# Designing a minibinder against LolA

The target is the outer membrane lipoprotein carrier protein LolA from Sulfurimonas.

Target sequence: MKHIFTLLLSFSLSFASFDNLNSFEADFTQSVTDDKNKSLVYKGHIIASKPQNAVWNYIQPIKKDVYINRFNVTVIEPEIEQVIIRKIDASLDFFNMIQNAKEIEKDKYEANYKESKFTITTNNKIIKSISYIDEFENKVKIVFNNQKQNEEINKEIFVPKYPLEFDIIRD

Starting binder sequence: MTEEERKELLREFKRAAFSGDKEKLKDLFERIKKKGYSFSELFKHYFSLIYLPKEMKPYLKKFLKE

Predicted complex (target, then binder):
């Protein structure tokens, strides 16, 4: 009798890490470090909302907007007047990076999505950073500030907008 | 190199990379090298490689290191 109840308790602990997070907004600093320890640092703003919507606005050192939904990624690069529209896996979405995350120590989580492993850190249950190794073996770390979790988001922000005279590239 | 020339080279690079046109990429690298510039130094901020065709990633990786 007692052993059955112990097993049920263990199962429920692994289920709940970030399942109640439905929206996220933050400033970010992203570092990309290559195998020679050279780093590139980017700053911007993220807004993400279930189901499956995100926009990453890169502000420095380059301007780039990345819109992600269930079916498409739209990358807008105004400085070169170019738009890339690509049907890709939703693995780029913020919520895919944190789904099924398991706490491995206080304020530190690991998640797996497809072939990628993500390390998530928190401060008082607020997501502080996400890190992973990309397909080029670069170390990627994204640090968040001014985080807002589960606040109301205007869904119109997820609609990509760009001048039609831009060079539009579709796969 | 002017800013407008740099932007046009970047547009050429992105178009060739997404179309899988290795001949155009080779020509682009040679033109940049002939002008005395490094491909990686010119374009290091524009390598969002997660949107490239899967087969182009290993090919481009060697150009990023040179």
């Amino acid at each position: 009798m007692k052993h059955i109840f112990t097993l049920l308790l263990s199962f429920s602990l692994s289920f709940a890490s970030f399942d109640n997070l439905n929206s996220f907004e933050a400033d970010f600093t992203q570092s990309v470090t290559d195998d020679k320890n050279k780093s590139l640092v980017y700053k911007g703003h993220i807004i993400a909302s279930k189901p499956q919507n995100a926009v990453w606005n890169y502000i420095q050192p380059i301007k780039k907007d990345v819109y992600i939904n269930r079916f498409n990624v739209t990358v807008i690069e105004p400085e070169i007047e170019q738009v890339i529209i690509r049907k890709i896996d939703a693995s780029l979405d913020f919520f895919n990076m944190i789904q099924n995350a398991k706490e491995i120590e206080k304020d530190k989580y690991e998640a797996n999505y497809k072939e990628s492993k993500f390390t998530i850190t928190t401060n008082n249950k607020i997501i502080k950073s996400i890190s992973y190794i990309d397909e080029f073996e670069n170390k990627v770390k994204i640090v968040f500030n001014n985080q807002k979790q589960n606040e109301e988001i205007n869904k119109e922000i997820f609609v990509p907008k760009y001048p039609l005279e831009f060079d539009i590239i579709r796969d | 190199m002017t800013e407008e020339e740099r932007k046009e080279l970047l547009r050429e690079f992105k178009r060739a990379a997404f179309s899988g046109d290795k001949e155009k990429l080779k020509d682009l690298f040679e033109r940049i090298k002939k002008k005395g510039y490094s491909f990686s130094e010119l374009f290091k901020h524009y390598f969002s490689l997660i949107y490239l065709p899967k087969e182009m990633k290993p090919y481009l990786k060697k150009f990023l290191k040179e």

All structures and changes in binding described here were predicted by a computational model, and none was measured.

## The central loop and its surroundings

The first mutant combined Leu10 to Ala in helix 1 with Leu49 to Val and Tyr51 to Arg in the central loop. Leu10 lay against LolA's Ile80, Leu49 grazed its Phe136, and Tyr51 covered its hydrophobic patch around Val66, Val73 and Val75. Predicted affinity was essentially unchanged, and the starting design remained the current lead. Arg51 left the patch but kept a backbone hydrogen bond to LolA's Arg86. Val49 and Ile50 reached the patch instead, perhaps compensating.

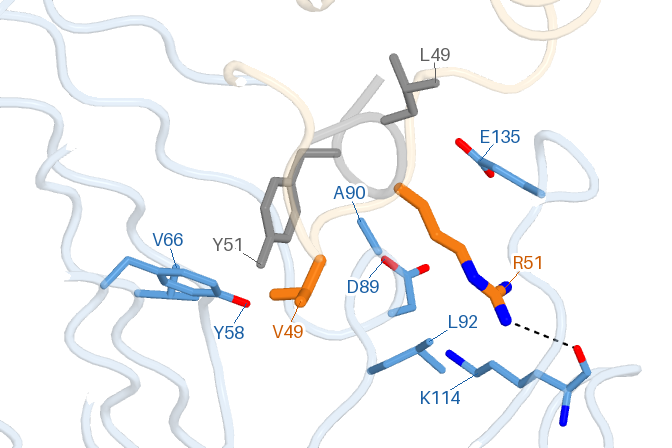
Tyr51 to Arg and Leu49 to Val near LolA's Val66, Leu92 and Glu135, with old side chains gray, new ones orange and target residues blue. Each close-up shows one of several predicted models, with close polar atoms joined by dashes; only those that persist from model to model count as bonds in the text.

The next mutant paired Arg15 to Glu with Tyr46 to Phe. Arg15 formed a salt bridge with LolA's Asp167, while Tyr46 touched its Ile62 and Glu77 and hydrogen-bonded to Glu79. The predicted effect on binding was negative. The model could not place this binder reliably, so charge repulsion at Asp167 and the missing hydroxyl are only possible explanations.

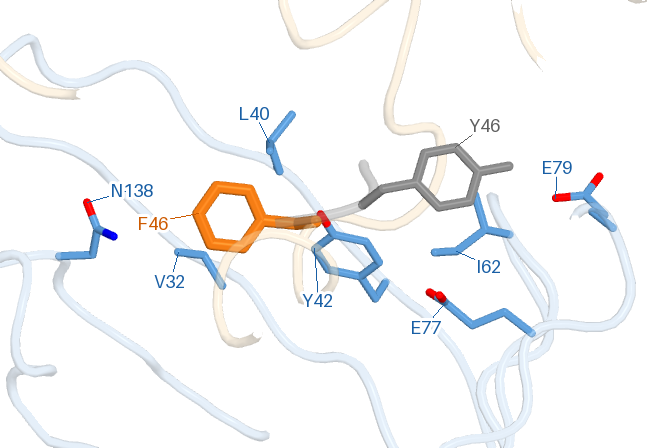
Tyr46 to Phe, with the mutant laid onto the earlier pose, near LolA's Ile62, Glu77 and Glu79.

Ile50 to Ser replaced a loop side chain that rested on LolA's Leu92. Next to the current lead, this mutant was predicted to bind better, and it became the new lead. Ser50 only brushed the target's Glu135, so its contacts did not explain the gain.

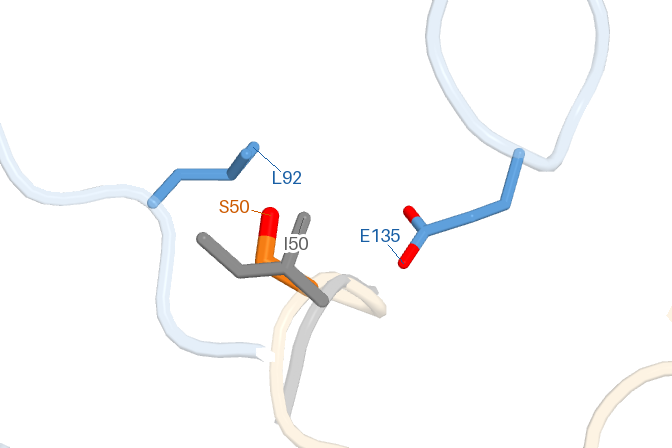
Ile50 to Ser near LolA's Leu92 and Glu135.

Phe63 to Tyr altered a helix 4 residue with no lasting target contact. Predicted affinity stayed about the same, and the mutation was not kept. Tyr63 also stayed clear of LolA, which probably left its hydroxyl little to contribute.

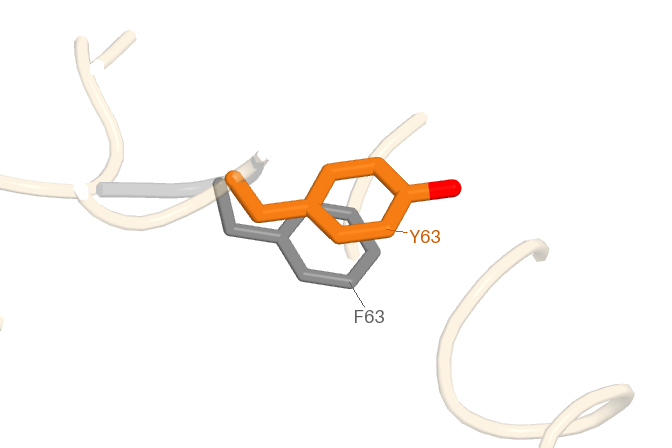
Phe63 to Tyr, with no target residue close enough to be drawn.

His45 to Asn changed a loop residue lying against LolA's Leu40 and Pro61. The computed effect on binding was neutral, and His45 stayed. Asn45 retained Pro61, while the binder's Phe47 took up contact with Leu40, possibly offsetting the smaller side chain.

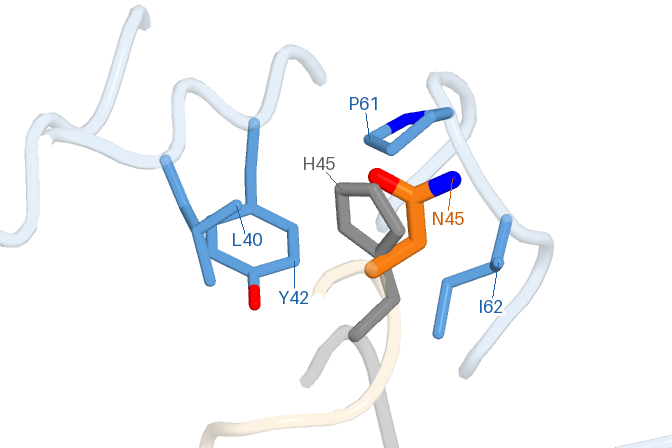
His45 to Asn beside LolA's Leu40, Tyr42, Pro61 and Ile62.

## The face of helix 1

Arg11 to Leu replaced a residue that leaned on LolA's Ile80 and made hydrogen bonds involving the backbone at Ile80 and Gln82. This mutant was predicted to bind far worse than the current lead, and no dependable arrangement of the complex emerged. Leucine's side chain cannot donate a hydrogen bond, so it may have removed an anchor for the helix.

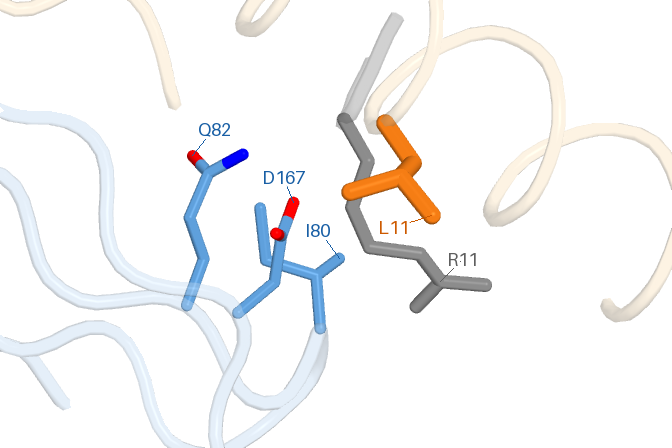
Arg11 to Leu near LolA's Ile80, Gln82 and Asp167.

One turn along, Arg15 to Leu removed the side chain that paired with LolA's Asp167 and touched Ile169. Predicted affinity was greatly reduced, and the binder's placement was again uncertain. Leucine offers a carboxylate no partner, so this result, like the earlier mutant containing Glu15, suggested that the salt bridge mattered.

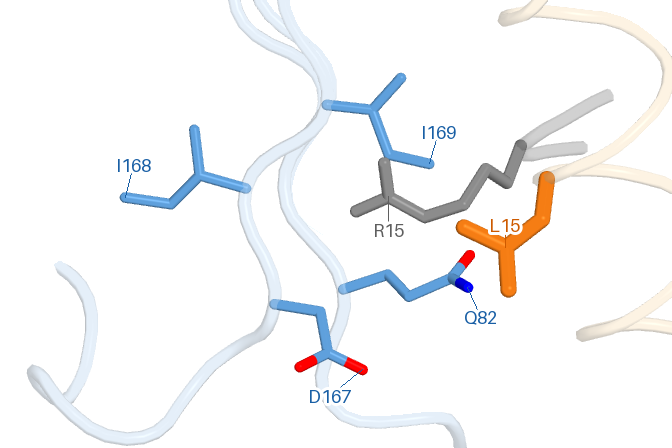
Arg15 to Leu near LolA's Asp167, Ile168 and Ile169.

Phe18 to Leu exchanged a ring that sat against LolA's Ile84 and Arg86. The modelled effect on binding was negative, so the lead stood. Leu18 kept Ile84 and reached Ile169 but lost Arg86. A broad aromatic face probably covers this strand better than a branched chain does.

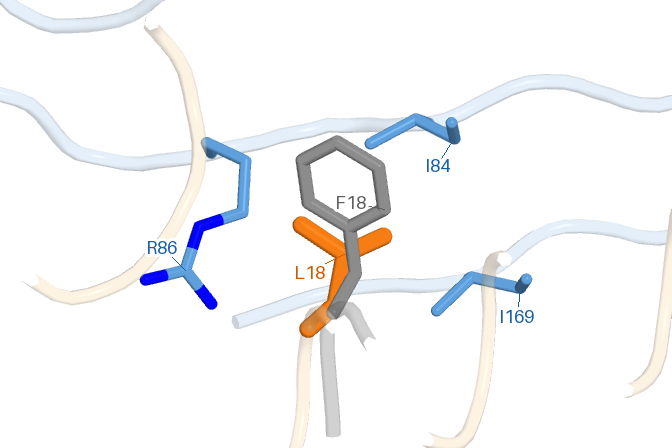
Phe18 to Leu beside LolA's Ile84, Arg86 and Ile169.

## The loop and helix 4

Tyr51 to Glu, Leu52 to Tyr and Lys61 to Arg came together. Tyr51 covered LolA's valine patch, Leu52 skimmed its Arg86, and Lys61 lay on its Phe136. Next to the current lead, the mutant was predicted to bind worse. Glu51 formed a salt bridge with the target's Lys64, but gave up Val66 and Val73 and sat near the like-charged Glu77, probably a poor trade. Tyr52 found no stable partner, while Arg61 kept Phe136.

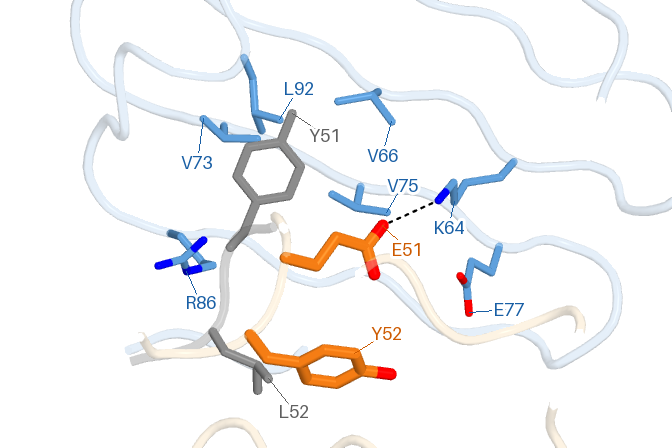
Tyr51 to Glu and Leu52 to Tyr near LolA's Lys64, Val75, Glu77 and Arg86.

Another mutant combined Leu49 to Pro, Tyr51 to Phe and Leu64 to Tyr. Leu49 touched LolA's Phe136, Tyr51 occupied the valine patch, and Leu64 in helix 4 made no persistent contact. Predicted affinity was greatly improved, and all three mutations entered the lead.

Pro49 fitted against the target's Asp134, Glu135 and Phe136, and Phe51 against Val66, Ile68 and Val73. Tyr64 reached Phe136 and hydrogen-bonded to Asn138, while the binder's Lys61 gained a salt bridge to Glu137. Proline may have stiffened the loop, and phenylalanine suits a nonpolar patch, but no single mutation could be credited.

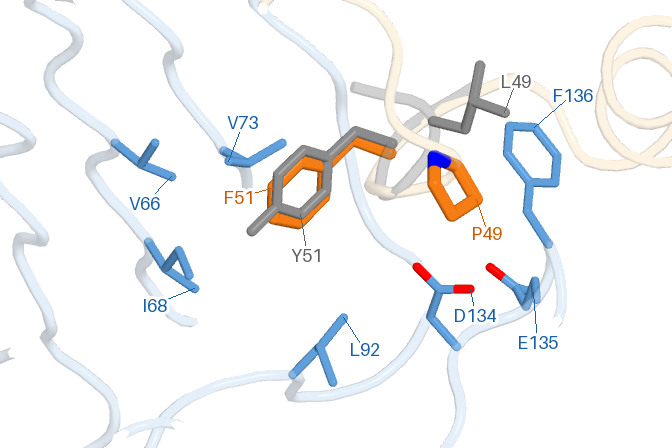
Tyr51 to Phe and Leu49 to Pro near LolA's Val66, Ile68, Val73 and Asp134 to Phe136.

His45 to Tyr changed a residue that now touched LolA's Leu40 and Ile62 and hydrogen-bonded to Tyr42. The predicted effect on binding was positive, and this mutant became the lead. Tyr45 spread across Leu40, Tyr42, Pro61 and Ile62, with a backbone hydrogen bond to Tyr42. Its larger ring probably buried more of this hydrophobic surface.

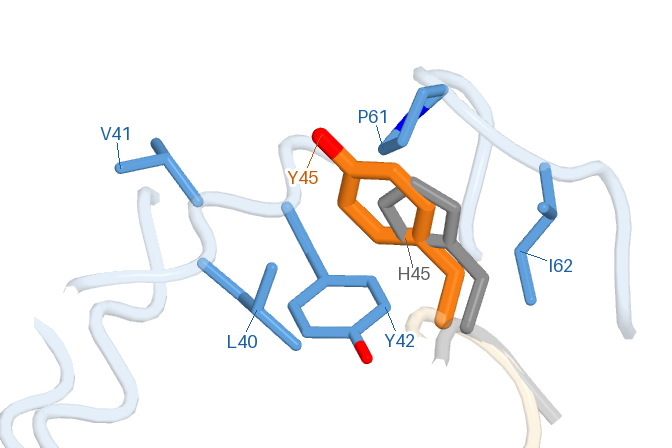
His45 to Tyr among LolA's Leu40, Tyr42, Pro61 and Ile62.

Tyr46 to Ser was paired with Pro49 to Ile. Tyr46 rested on LolA's Ile62, and Pro49 followed its Asp134 to Phe136 stretch. The mutant was expected to bind worse than the current lead. Ser46 hardly reached Ile62, and Ile49 lost Glu135. Reduced packing at either position could have been responsible.

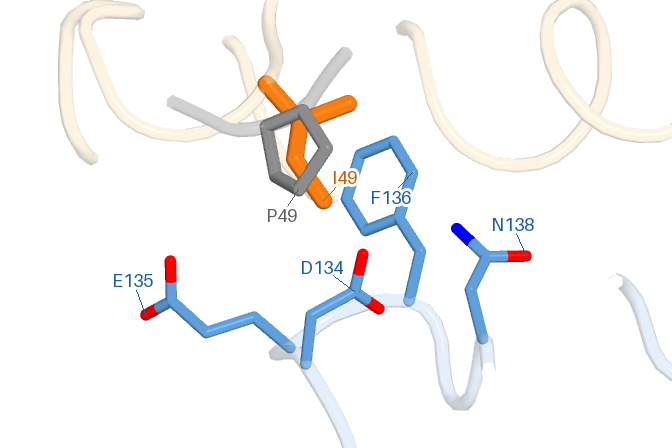
Pro49 to Ile near LolA's Asp134, Glu135 and Phe136.

Leu52 to Val shortened a loop residue that only skimmed LolA's Arg86 and Phe136. Computed affinity was reduced. Val52 still grazed Arg86, but the binder's Pro49 lost Asp134 and Glu135, and Phe51 lost Ile68. Valine branches close to the backbone and may have reshaped the loop, disturbing its neighbors.

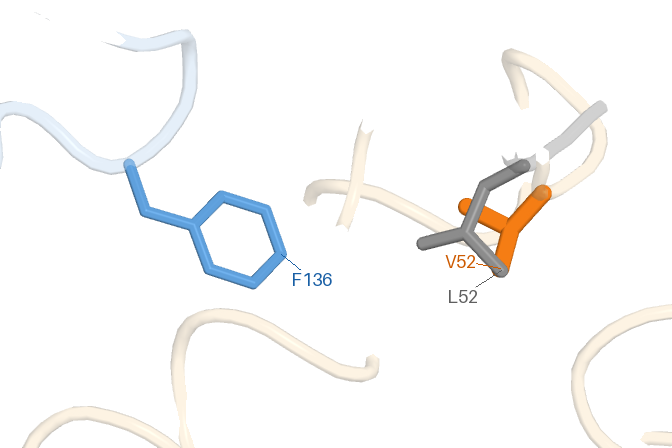
Leu52 to Val near LolA's Phe136.

Ser48 to Trp, Pro49 to Trp and Tyr64 to Ser were tried together. All three original residues lay by LolA's Phe136, Ser48 only marginally, and Tyr64 also bonded to Asn138. The predicted effect on binding was strongly negative. Trp49 kept only Phe136, and neither Trp48 nor Ser64 held a contact. Added bulk in the loop apparently could not replace the earlier close fit.

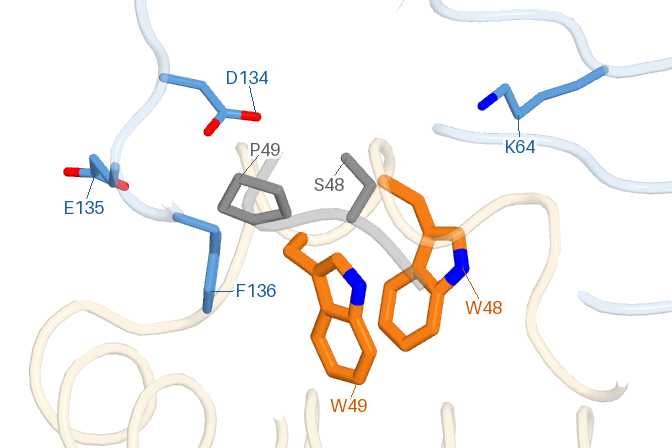
Pro49 to Trp and Ser48 to Trp near LolA's Lys64 and Asp134 to Phe136.

Tyr46 to Leu, on its own, replaced the ring lying on LolA's Ile62. Next to the current lead, this mutant was predicted to bind far worse. Leu46 merely brushed the target's Tyr42 and Lys64, and neighboring Tyr45 lost Leu40 and its hydrogen bond to Tyr42. Tyr46 therefore seemed to help seat the whole loop, consistent with the setbacks in mutants carrying Phe or Ser here.

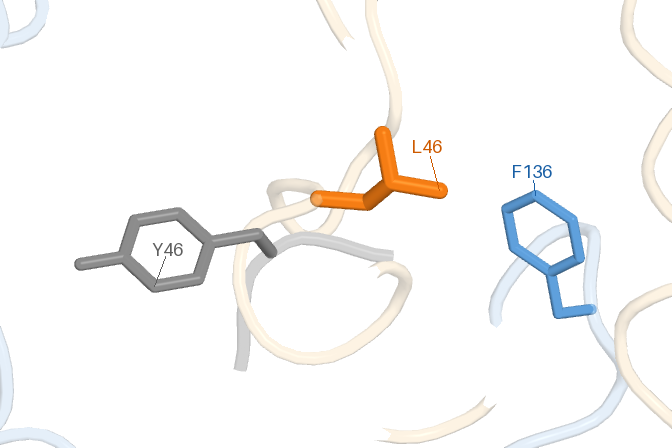
Tyr46 to Leu, with the old binder laid onto the new pose, and LolA's Phe136.

## Across the helices and the loop

Arg11 to Lys was combined with Leu60 to Ile in helix 4. Arg11 held LolA's Ile80 and Gln82, while Leu60 grazed its Phe136. Predicted affinity was about unchanged, and neither mutation was kept. Lys11 preserved the hydrogen bonds and reached the target's Asp167, and Ile60 settled against Phe136. Unlike leucine, lysine is a long, positive donor, which probably let it stand in for arginine.

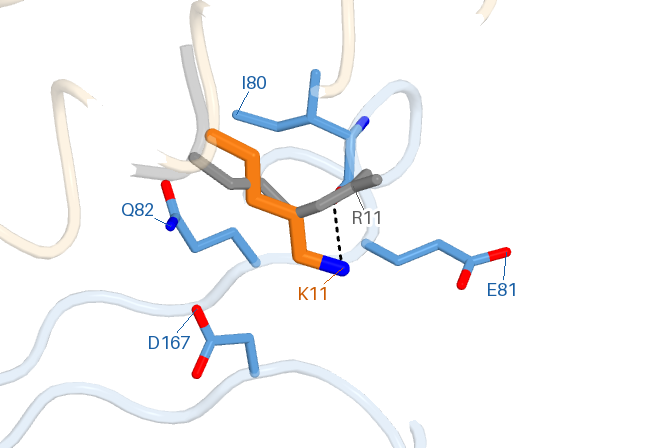
Arg11 to Lys near LolA's Ile80, Gln82 and Asp167.

Tyr45 to Asp, Phe51 to Asp and Tyr64 to Leu replaced rings that covered, respectively, LolA's surface from Leu40 to Ile62, its valine patch, and its Phe136 and Asn138. The modelled effect on binding was strongly negative. Asp45 scarcely met Pro61, Asp51 left the patch for a salt bridge with the target's Lys64, and Leu64 lost contact. As with Glu51, an ion pair seemed poor compensation for lost hydrophobic packing.

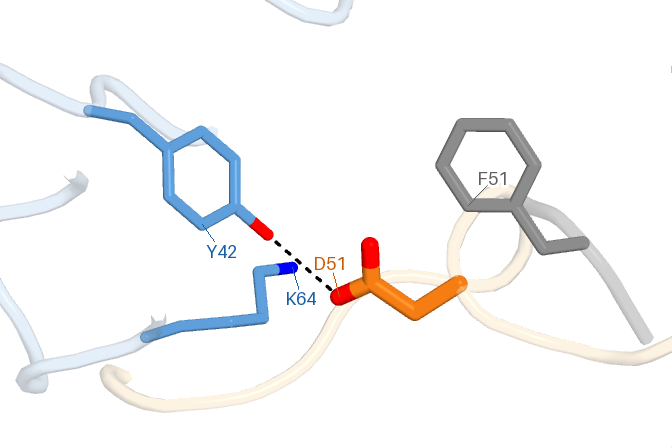
Phe51 to Asp, with the old binder laid onto the new pose, near LolA's Tyr42 and Lys64.

Lys14 to Met in helix 1 accompanied Ser40 to Lys in helix 3. Lys14 formed a salt bridge with LolA's Glu77, while Ser40 had no regular target contact. The mutant was predicted to bind better than the current lead and replaced it. Met14 lay against the target's Ile80, Arg11 gained packing with Gln82, and Lys40 stayed off the interface. Nonpolar contact may have outweighed the salt bridge, although neither mutation was tested alone.

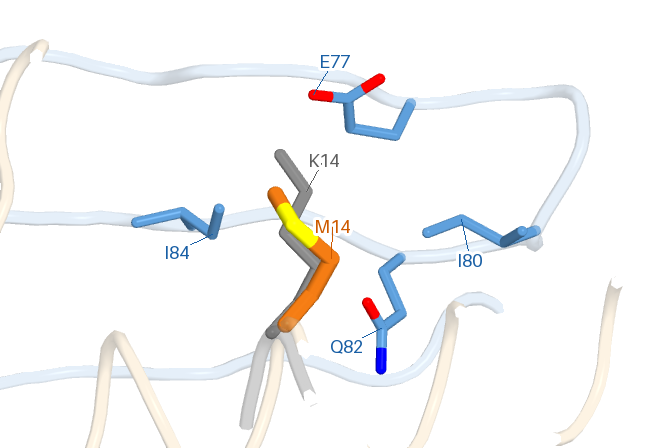
Lys14 to Met near LolA's Glu77, Ile80, Gln82 and Ile84.

Tyr45 to Ile, Pro49 to Val and Tyr64 to Thr were then combined. Tyr45 spanned LolA's Leu40, Tyr42, Pro61 and Ile62, while Pro49 and Tyr64 flanked its Phe136. Predicted affinity was greatly reduced. Ile45 kept only Ile62 and the backbone bond to Tyr42, Val49 lost Asp134, and Thr64 lost Asn138. These branched side chains probably covered too little of the target.

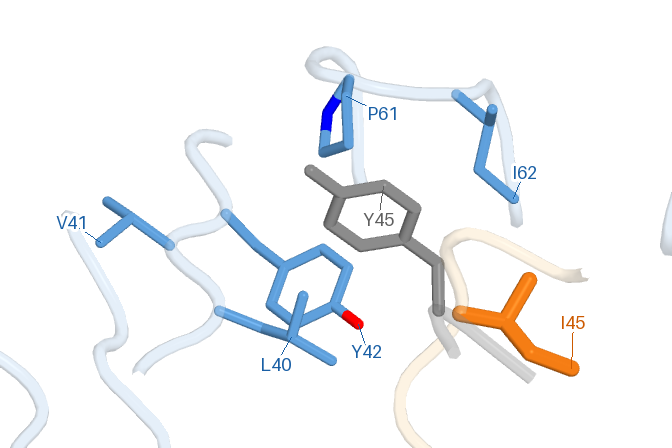
Tyr45 to Ile beside LolA's Leu40, Tyr42, Pro61 and Ile62.

## What LolA wants from a binder

The best design carried Met14, Lys40, Tyr45, Pro49, Ser50, Phe51 and Tyr64. It was predicted to bind far better than the starting design, with a confidently modelled interface.

Final binder sequence: MTEEERKELLREFMRAAFSGDKEKLKDLFERIKKKGYSFKELFKYYFSPSFLPKEMKPYLKKFYKE

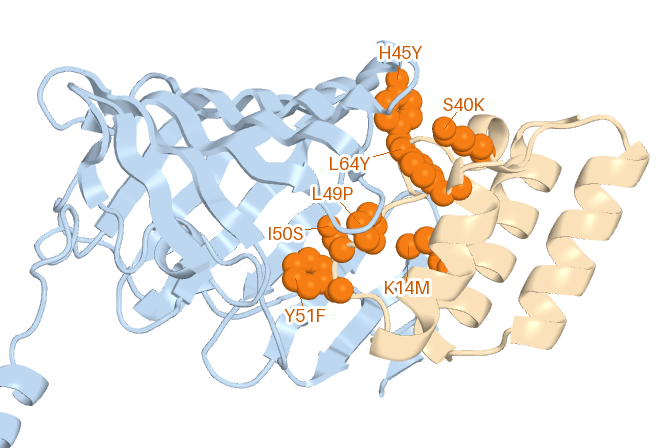
The final complex, with LolA pale blue, the binder pale orange and side chains that differ from the start as orange spheres.

On helix 1, the predictions favored a long, positive donor at position 11 for the backbone of LolA's Ile80, arginine at 15 for its Asp167, and an aromatic ring at 18 over its Ile84 and Arg86. Methionine at 14 was favored as part of a pair.

In the loop, they favored tyrosines at 45 and 46 around LolA's Ile62, serine over isoleucine at 50, and leucine over valine at 52. Pro49 and Tyr64 around the target's Phe136, with Phe51 on its valine patch, were favored as a set.

The predictions argued against leucine at 11, 15, 18 or 46. With less certainty, because these mutations came in combinations, they also disfavored acids facing LolA's hydrophobic patches, tryptophans at 48 and 49, and side chains at 64 too short to reach its Asn138.